# Mutational analysis of a minibinder against an actinomycete cupin

A surface made of β-strands and loops rich in serine, threonine, glutamine and charged residues poses a chemical problem: a binder must compensate for the water it strips from polar groups, with few large hydrophobic side chains available to bury. The site examined here was such a surface, on a quercetin dioxygenase-like cupin family protein from Actinomycetes.

Target sequence: MTSTPAEQPTPTVAEPAAEPGMIHVPGADELVLVQPESTVSRTVLKAEGVRVVVFGFDAGQVLTEHTAAMPVVLQTVRGHLRITADGRTVDLLPGDLLHLRTREPHAVEAVEPSILSLTMIDARRS

Starting minibinder, 63 residues: MKEIWYKVVYEVKEPGKEDTIIGYFKNEKYAEKFLNMLKRKIKREGLKKAYAVMEKVEGQVFN

The predicted pose of the binder on its target:
């Protein structure tokens, strides 16, 4: 075992107001460092109507088939992810977007070490 | 054949510092090192409403 788990960075945001009008998360895609033989996630933004989770996958790692209670948008920030949903498998490359409706079953596989941004949309918010 | 995962959960519930990290590891030793790093982070940062735990699970199950 030659790899040591990287210490996850501490966010640099200032103390926010109780209900801020703007939340800035500098370097959100760097708040999760890929760990050996693992899938790690971190909630990097939790705000009105939205939650953003960043995932770090080592090569070959997976999120097995599951559903989300909200619609989600997936974006590969780095690497190469393969998404299986709606009877199809697609390669999700840096810059690509993918939408999954509420409770759409999906699975994720990392072809190489990868960073994924997942935005959950709470359409029932308000 | 069911796959065993080591799940590590880290939560900070202090207002203004909320944070959640979840890791799934195949190797117990890697998971344990990650857990210990998170526990040291809690102590180093003086976090009062925070925890880090590890559990062995069969598969990744989400709801």
């Amino acid at each position: 075992m030659t790899s040591t788990p990287a210490e996850q960075p501490t966010p640099t945001v200032a103390e926010p107001a109780a209900e801020p009008g703007m939340i800035h998360v500098p370097g959100a895609d760097e708040l999760v460092l890929v760990q050996p033989e693992s899938t790690v996630s971190r909630t990097v933004l939790k705000a009105e109507g939205v939650r953003v989770v960043v995932f770090g996958f080592d090569a070959g790692q997976v999120l097995t088939e599951h559903t989300a209670a909200m619609p989600v948008v997936l974006q590969t920030v780095r690497g190469h992810l393969r998404i299986t949903a709606d009877g199809r498998t697609v390669d999700l490359l840096p810059g690509d977007l993918l939408h999954l409706r509420t409770r759409e079953p999906h699975a994720v596989e990392a072809v190489e070490p990868s960073i994924l941004s997942l935005t959950m949309i709470d359409a029932r918010r308000s | 054949m069911k796959e065993i995962w080591y799940k590590v959960v880290y939560e900070v519930k202090e207002p203004g510092k909320e944070d959640t990290i979840i890791g799934y590891f195949k190797n117990e030793k890697y998971a344990e090192k990650f857990l210990n790093m998170l526990k040291r982070k809690i102590k180093r940062e003086g976090l009062k409403k925070a925890y880090a735990v590890m559990e062995k699970v069969e598969g990744q199950v989400f709801n």

All structures and binding outcomes were predicted by computer, and none was measured. Each design was made from, and compared with, the best so far, called the parent. Mutated residues always belong to the binder, and the partners they contact to the target.

In the starting model, the binder's second strand and the following loop formed backbone hydrogen bonds with target Glu37, Thr39, Ser41 and Thr43. Its first helix lay against the target's N-terminal segment, and its tail reached target Val62 to His66.

## p.Gly23Asp, p.Phe25Trp and p.Lys41His

On the second strand, Gly23 grazed Thr39 and Val40, and Phe25 rested against Gln35 and Ser38; helical Lys41 hydrogen-bonded to Thr10. The triple mutant was predicted to bind more weakly. Asp23 formed a salt bridge with Arg42, Trp25 reached Gln8, Gln35 and Val40, and His41 lost the hydrogen bond. The pose shifted and binder Phe34 left Gln35 and Val40, suggesting that the bulky indole displaced it.

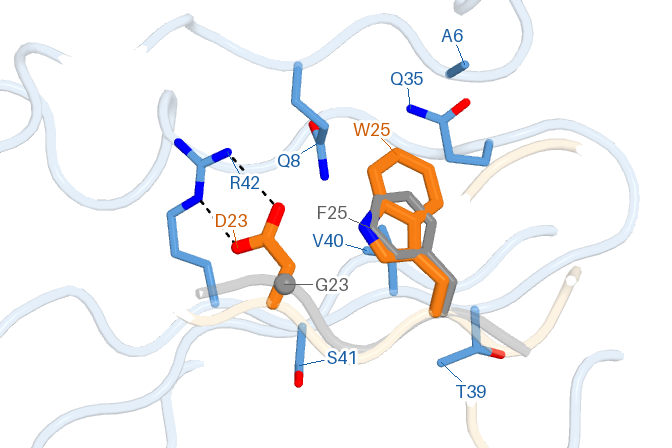
p.Phe25Trp and p.Gly23Asp near target Gln8, Gln35, Val40 and Arg42, with the parent overlaid on the new pose (old side chains gray, new ones orange, target residues blue). Here and below, any dashes link polar atoms that lie close in one sampled model; the text counts only contacts that most of the models share.

## p.Tyr24Met and p.Phe25Leu

Two strand aromatics were replaced: Tyr24, whose backbone paired with Thr39, and Phe25, beside Gln35 and Ser38. Predicted affinity was lower. Met24 preserved the pairing, whereas Leu25 retained only Ser38. Leucine may have fitted this surface less well than a flat ring.

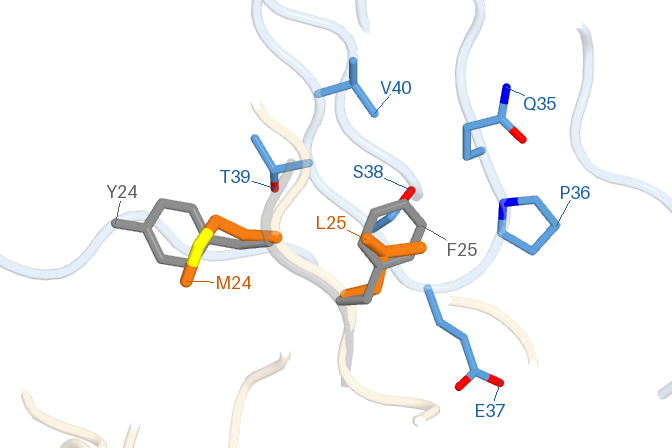
p.Phe25Leu and p.Tyr24Met beside target Gln35 to Val40.

## p.Phe25Tyr, p.Phe34Asp and p.Glu45Leu

Phe25 contacted Gln35 and Ser38, while on the helix Phe34 covered Gln8, Gln35 and Val40, and Glu45 hydrogen-bonded to Thr10. This design scored far below the parent and could not be placed reliably. Putting a carboxylate where a phenyl ring had packed was a plausible cause.

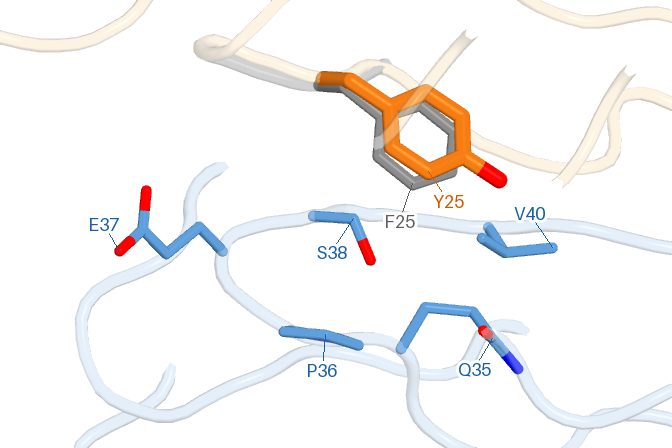
p.Phe25Tyr overlaid on the parent's pose, near target Gln35, Ser38 and Val40.

## p.Ile21Leu, p.Phe25Asp and p.Phe34Met

Strand residue Ile21 lay against Gln8 and Arg42, and the two phenylalanines shared Gln35. Replacing all three was predicted to diminish binding greatly. No dependable pose emerged, perhaps because both rings were removed and a charge was introduced.

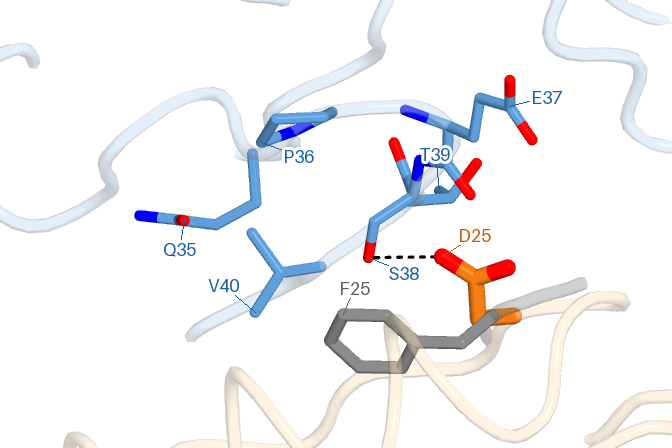
p.Phe25Asp with target Gln35 to Val40.

## p.Trp5Tyr, p.Asn27Ser and p.Glu45Leu

Trp5, on the first strand, touched Val62; loop residue Asn27 brushed Met1 and Glu37; and Glu45 bonded to Thr10. The mutations were predicted to be harmless but offered no gain, so the parent was kept. Tyr5 had no persistent partner, and Ser27 and Leu45 made only glancing contact. The original side chains seemed dispensable, although a new bond from binder Lys41 to the Gln8 backbone may have compensated.

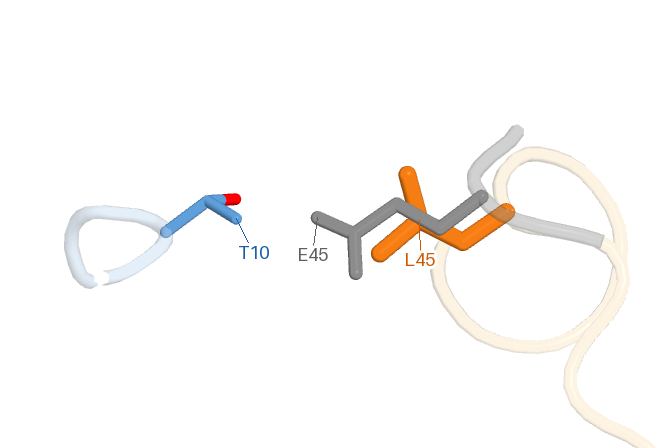
p.Glu45Leu beside target Thr10.

## p.Trp5Phe, p.Gly23His and p.Phe34Gln

In the parent, Trp5 met Val62, Gly23 skimmed Thr39 and Val40, and Phe34 spanned Gln8, Gln35 and Val40. The mutant scored below it. In a different pose, Phe5 contacted Val62 and Thr64 and His23 met Val40, but Gln34 found no lasting partner. A flexible amide probably could not reproduce the ring's packing.

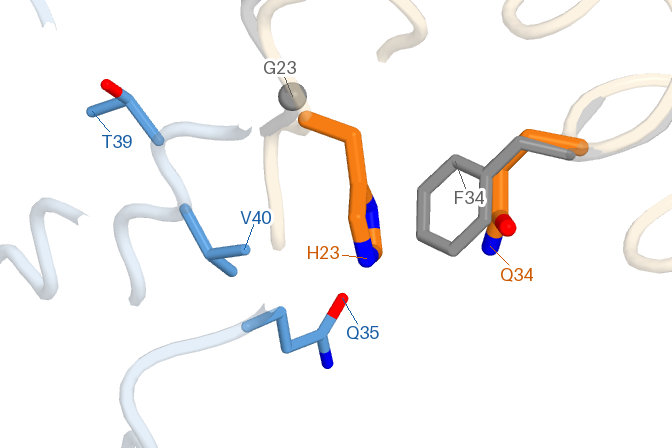
p.Phe34Gln and p.Gly23His near target Gln35, Thr39 and Val40, with the parent overlaid on the new pose.

## p.Asp19Gln and p.Lys33Met

Asp19, on the second strand, formed a salt bridge with Arg42, and helical Lys33 leaned on Pro5. The pair of mutations was predicted to be harmful. Met33 still met Pro5, while Gln19 touched Pro11 and hydrogen-bonded to Arg42. A neutral amide was likely a poorer partner for arginine than a carboxylate.

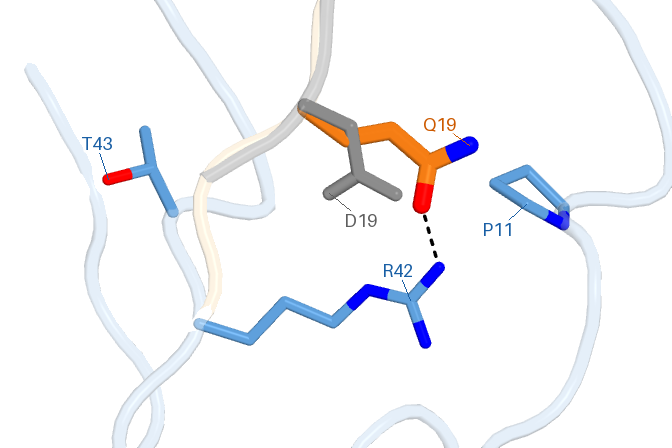
p.Asp19Gln with target Pro11, Arg42 and Thr43.

## p.Ile21Gln, p.Ile22Val and p.Phe34Ser

Ile21 and Phe34 both contacted Gln8, and the Ile22 backbone paired with Ser41. Weaker binding was predicted for this design. Val22 maintained the pairing in a shifted pose, but Gln21 kept only Arg42 and Ser34 scarcely reached Gln35. Lost nonpolar packing was the likely cost.

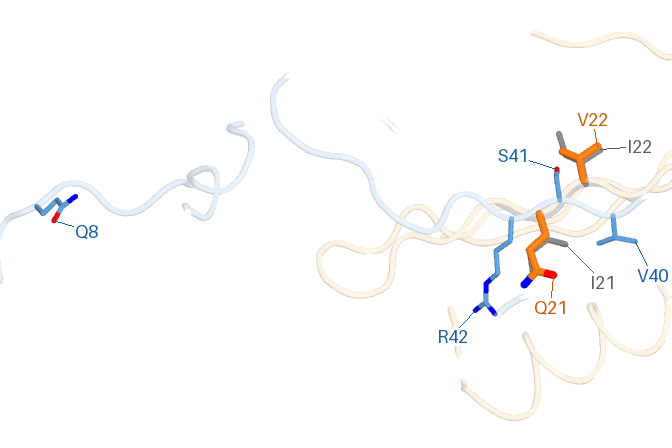
p.Ile22Val and p.Ile21Gln near target Gln8, Val40, Ser41 and Arg42.

## p.Asp19Asn, p.Thr20Ser and p.Tyr24Phe

Along the second strand, Asp19 paired its charge with Arg42, while Thr20 and Tyr24 made backbone bonds to Thr43 and Thr39. Predicted affinity was lower than the parent's. Both backbone bonds survived, but Asn19 offered Arg42 only a hydrogen bond, again suggesting that the negative charge mattered.

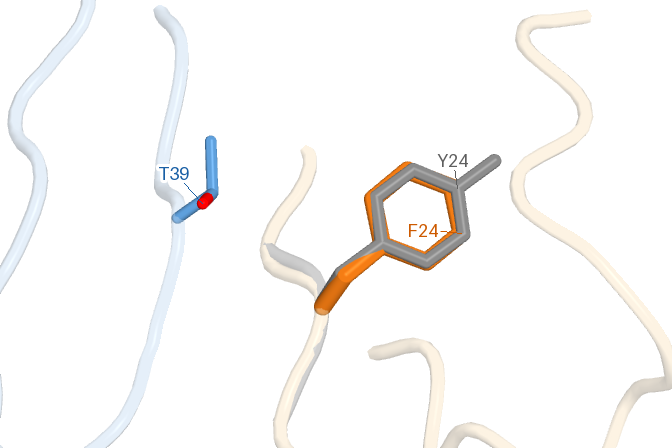
p.Tyr24Phe beside target Thr39.

## p.Asp19Arg and p.Lys41Arg

Arginine replaced both Asp19, the salt-bridge partner of Arg42, and Lys41, which bonded to Thr10 near that same target charge. The design was predicted to bind much more weakly. Its placement was uncertain, but repulsion among neighbouring arginines would be a reasonable explanation.

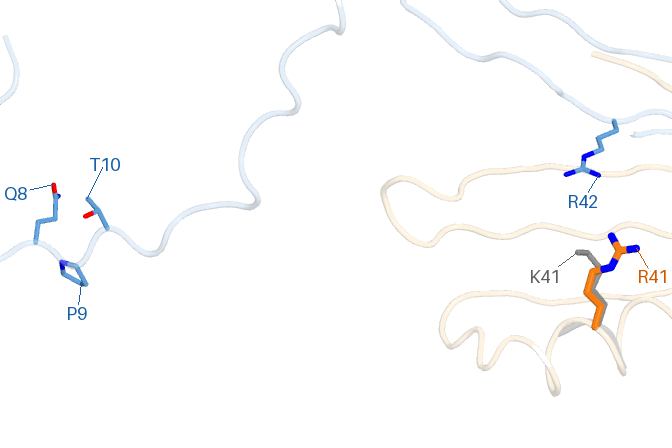
p.Lys41Arg with target Gln8, Pro9, Thr10 and Arg42.

## p.Tyr24Phe and p.Met37Ala

Tyr24 paired with Thr39 through its backbone, and helical Met37 lay against Glu7 and Gln8. Together the mutations were predicted to boost binding, and this design became the parent. Phe24 kept the pairing, and Ala37 contacted Ala6 and Glu7. Binder Phe34 gained Ala6, while binder Phe62 exchanged His66 for Thr39 and Ser41. The smaller side chain at position 37 may have let the target's N-terminal segment settle closer, although neither mutation was tested alone.

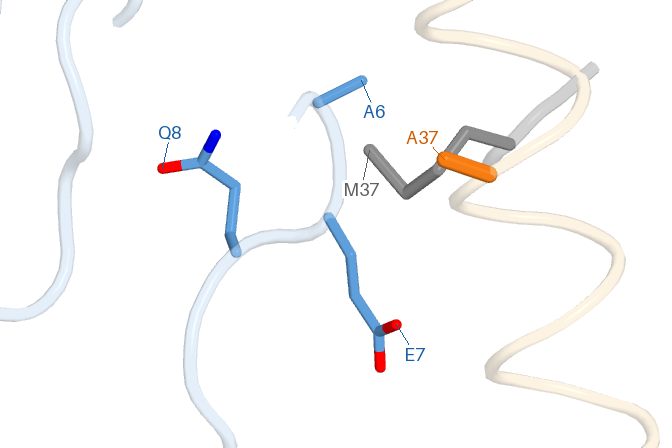
p.Met37Ala beside target Ala6, Glu7 and Gln8.

## p.Ile22Val, p.Ala37Gly and p.Arg44Lys

Ile22 paired with Ser41, Ala37 touched Ala6 and Glu7, and helical Arg44 formed a salt bridge with Glu7. Predicted affinity was essentially unchanged, and the mutations were not carried forward. Val22 kept the backbone bond, Gly37 only skimmed Glu7, and Lys44 had no stable partner. This salt bridge apparently contributed little.

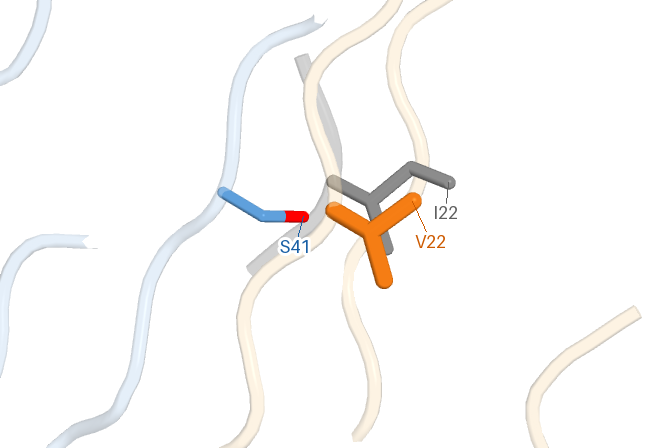
p.Ile22Val beside target Ser41.

## p.Phe25Leu, p.Glu45Arg and p.Phe62Tyr

Phe25 met Gln35 and Ser38, Glu45 bonded to Thr10, and Phe62 in the tail nestled among Thr39, Ser41, Phe55 and Leu63. The combination scored below the parent. Arg45 lay against Thr10, but Leu25 retained only Ser38 and Tyr62 only Leu63. Reduced packing at either aromatic position could have been responsible.

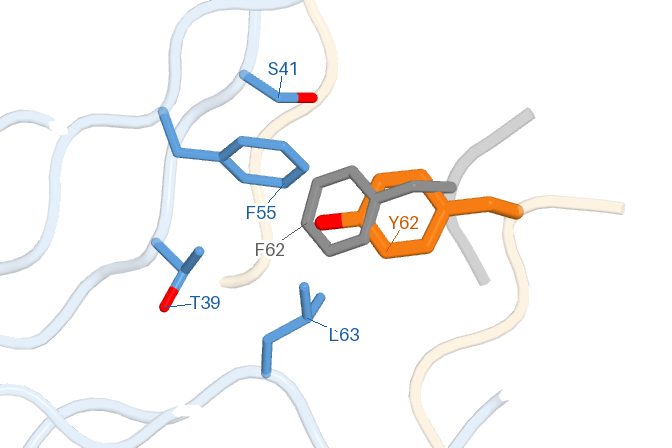
p.Phe62Tyr with target Thr39, Ser41, Phe55 and Leu63.

## p.Ile21Tyr and p.Phe34Tyr

Tyrosine replaced Ile21, which touched Gln8 and Arg42, and Phe34, which covered Ala6, Gln8, Gln35 and Val40. This was predicted to diminish binding. Tyr21 kept both partners; Tyr34 met Pro5 and Gln35 and hydrogen-bonded to Gln8, but left Ala6 and Val40. Accommodating the hydroxyl may have drawn the ring away from its nonpolar partners.

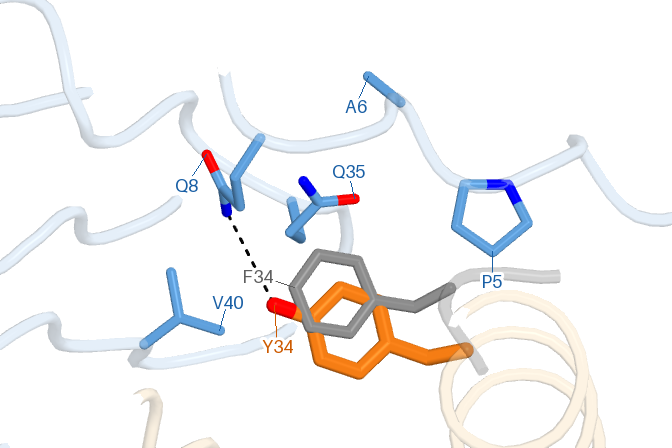
p.Phe34Tyr near target Pro5, Ala6, Gln8, Gln35 and Val40.

## p.Phe34Val and p.Gln60Pro

Phe34 occupied the patch between Ala6 and Val40, whereas tail residue Gln60 only brushed Thr39, Val62 and Leu63. Predicted affinity was far lower, with no trustworthy pose. Valine was probably too short to span the patch, and proline may also have constrained the tail.

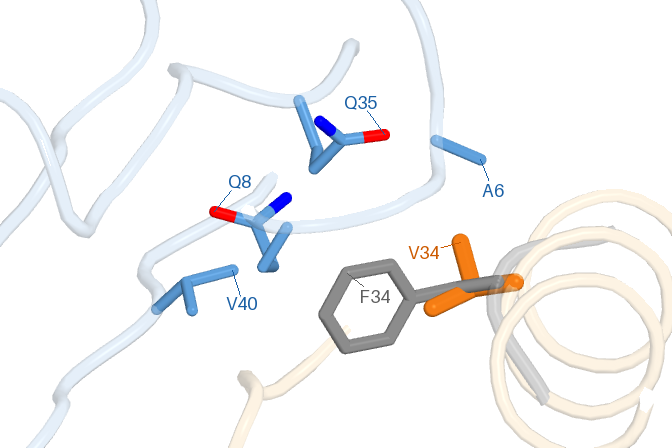
p.Phe34Val overlaid on the parent's pose, with target Ala6, Gln8, Gln35 and Val40.

## p.Ile21Glu, p.Tyr30Leu and p.Phe34Met

Ile21 contacted Gln8 and Arg42, helical Tyr30 rested on Pro36 and Glu37, and Phe34 bridged Ala6, Gln8, Gln35 and Val40. The mutations were predicted to be very harmful. Glu21 gained a salt bridge with Arg42, but Leu30 kept only Glu37 and Met34 only Val40. The added charge pair seemingly could not offset the lost aromatic packing.

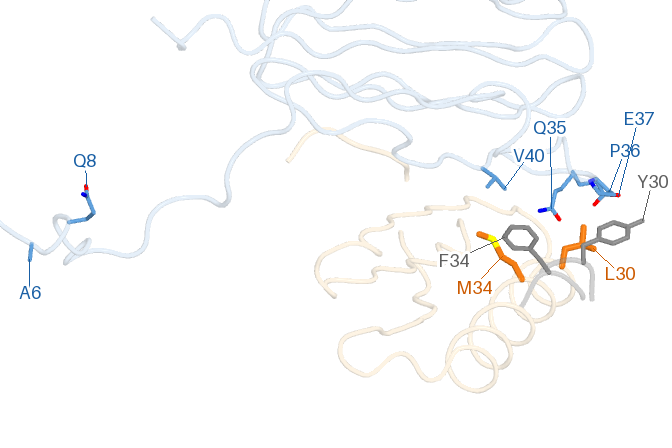
p.Phe34Met and p.Tyr30Leu near target Gln35, Pro36, Glu37 and Val40.

## p.Lys33Arg and p.Phe34Ile

Lys33 made marginal contact with Ala6, which its neighbour Phe34 covered along with Gln8, Gln35 and Val40. The double mutant scored far below the parent and yielded no reliable complex. Hydrophobicity alone appeared insufficient at position 34, since β-branched isoleucine lacks the reach and flat face of phenylalanine.

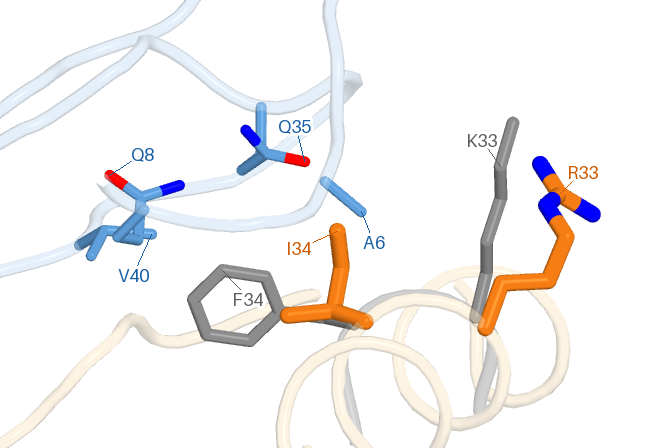
p.Phe34Ile and p.Lys33Arg overlaid on the parent's pose, with target Ala6, Gln8, Gln35 and Val40.

## p.Tyr6Trp, p.Lys33Asp and p.Gly59Glu

Neither Tyr6 on the first strand nor Gly59 in the tail had a persistent partner, and Lys33 merely grazed Ala6. This design was predicted to bind more tightly and replaced the parent. The new side chains were no more engaged than the old. Elsewhere, binder Trp5 gained Thr64, Ile22 added a hydrogen bond from its backbone to Ser41, and Phe62 lost Thr39. These contacts did not clearly explain the improvement.

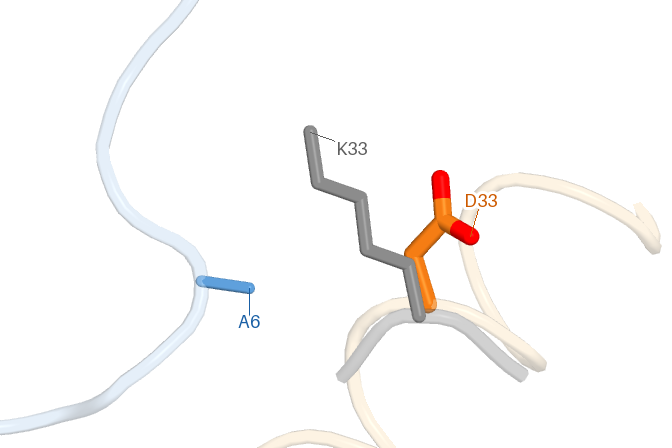
p.Lys33Asp beside target Ala6.

## The combination of p.Tyr6Trp, p.Tyr24Phe, p.Lys33Asp, p.Met37Ala and p.Gly59Glu

The best design overall carried these five mutations. It was predicted to bind far more tightly than the starting minibinder, and its interface was modelled with confidence.

Final sequence: MKEIWWKVVYEVKEPGKEDTIIGFFKNEKYAEDFLNALKRKIKREGLKKAYAVMEKVEEQVFN

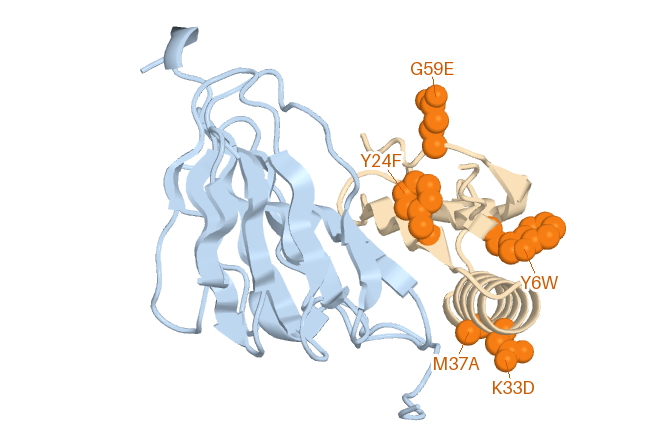
The final complex, with the target pale blue, the binder pale orange and side chains that differ from the start as orange spheres.

## What the predictions favored

Because mutations were always combined, the preferences of individual positions remained inferences. The predictions favored a binder strand running along target Glu37 to Thr43, held by backbone bonds from binder positions 20, 22, 24 and 26. Such bonds left some freedom of side chain: valine was tolerated at 22 and phenylalanine at 24.

Side-chain packing appeared to rest on binder Phe34, against target Ala6, Gln8, Gln35 and Val40, and binder Phe25, against target Gln35 and Ser38. Every design that replaced either scored lower, even with another aromatic residue. A negative charge at binder position 19, facing target Arg42, was also consistently preferred. Thinner evidence supported binder Ile21, Tyr30 and Phe62, and a small residue at 37, whereas the polar contacts of Arg44 and Glu45 seemed expendable.

The predictions argued against neutralizing or reversing the charge of binder Asp19, and against giving up well-fitted phenyl rings, even in designs that gained a hydrogen bond or salt bridge in exchange.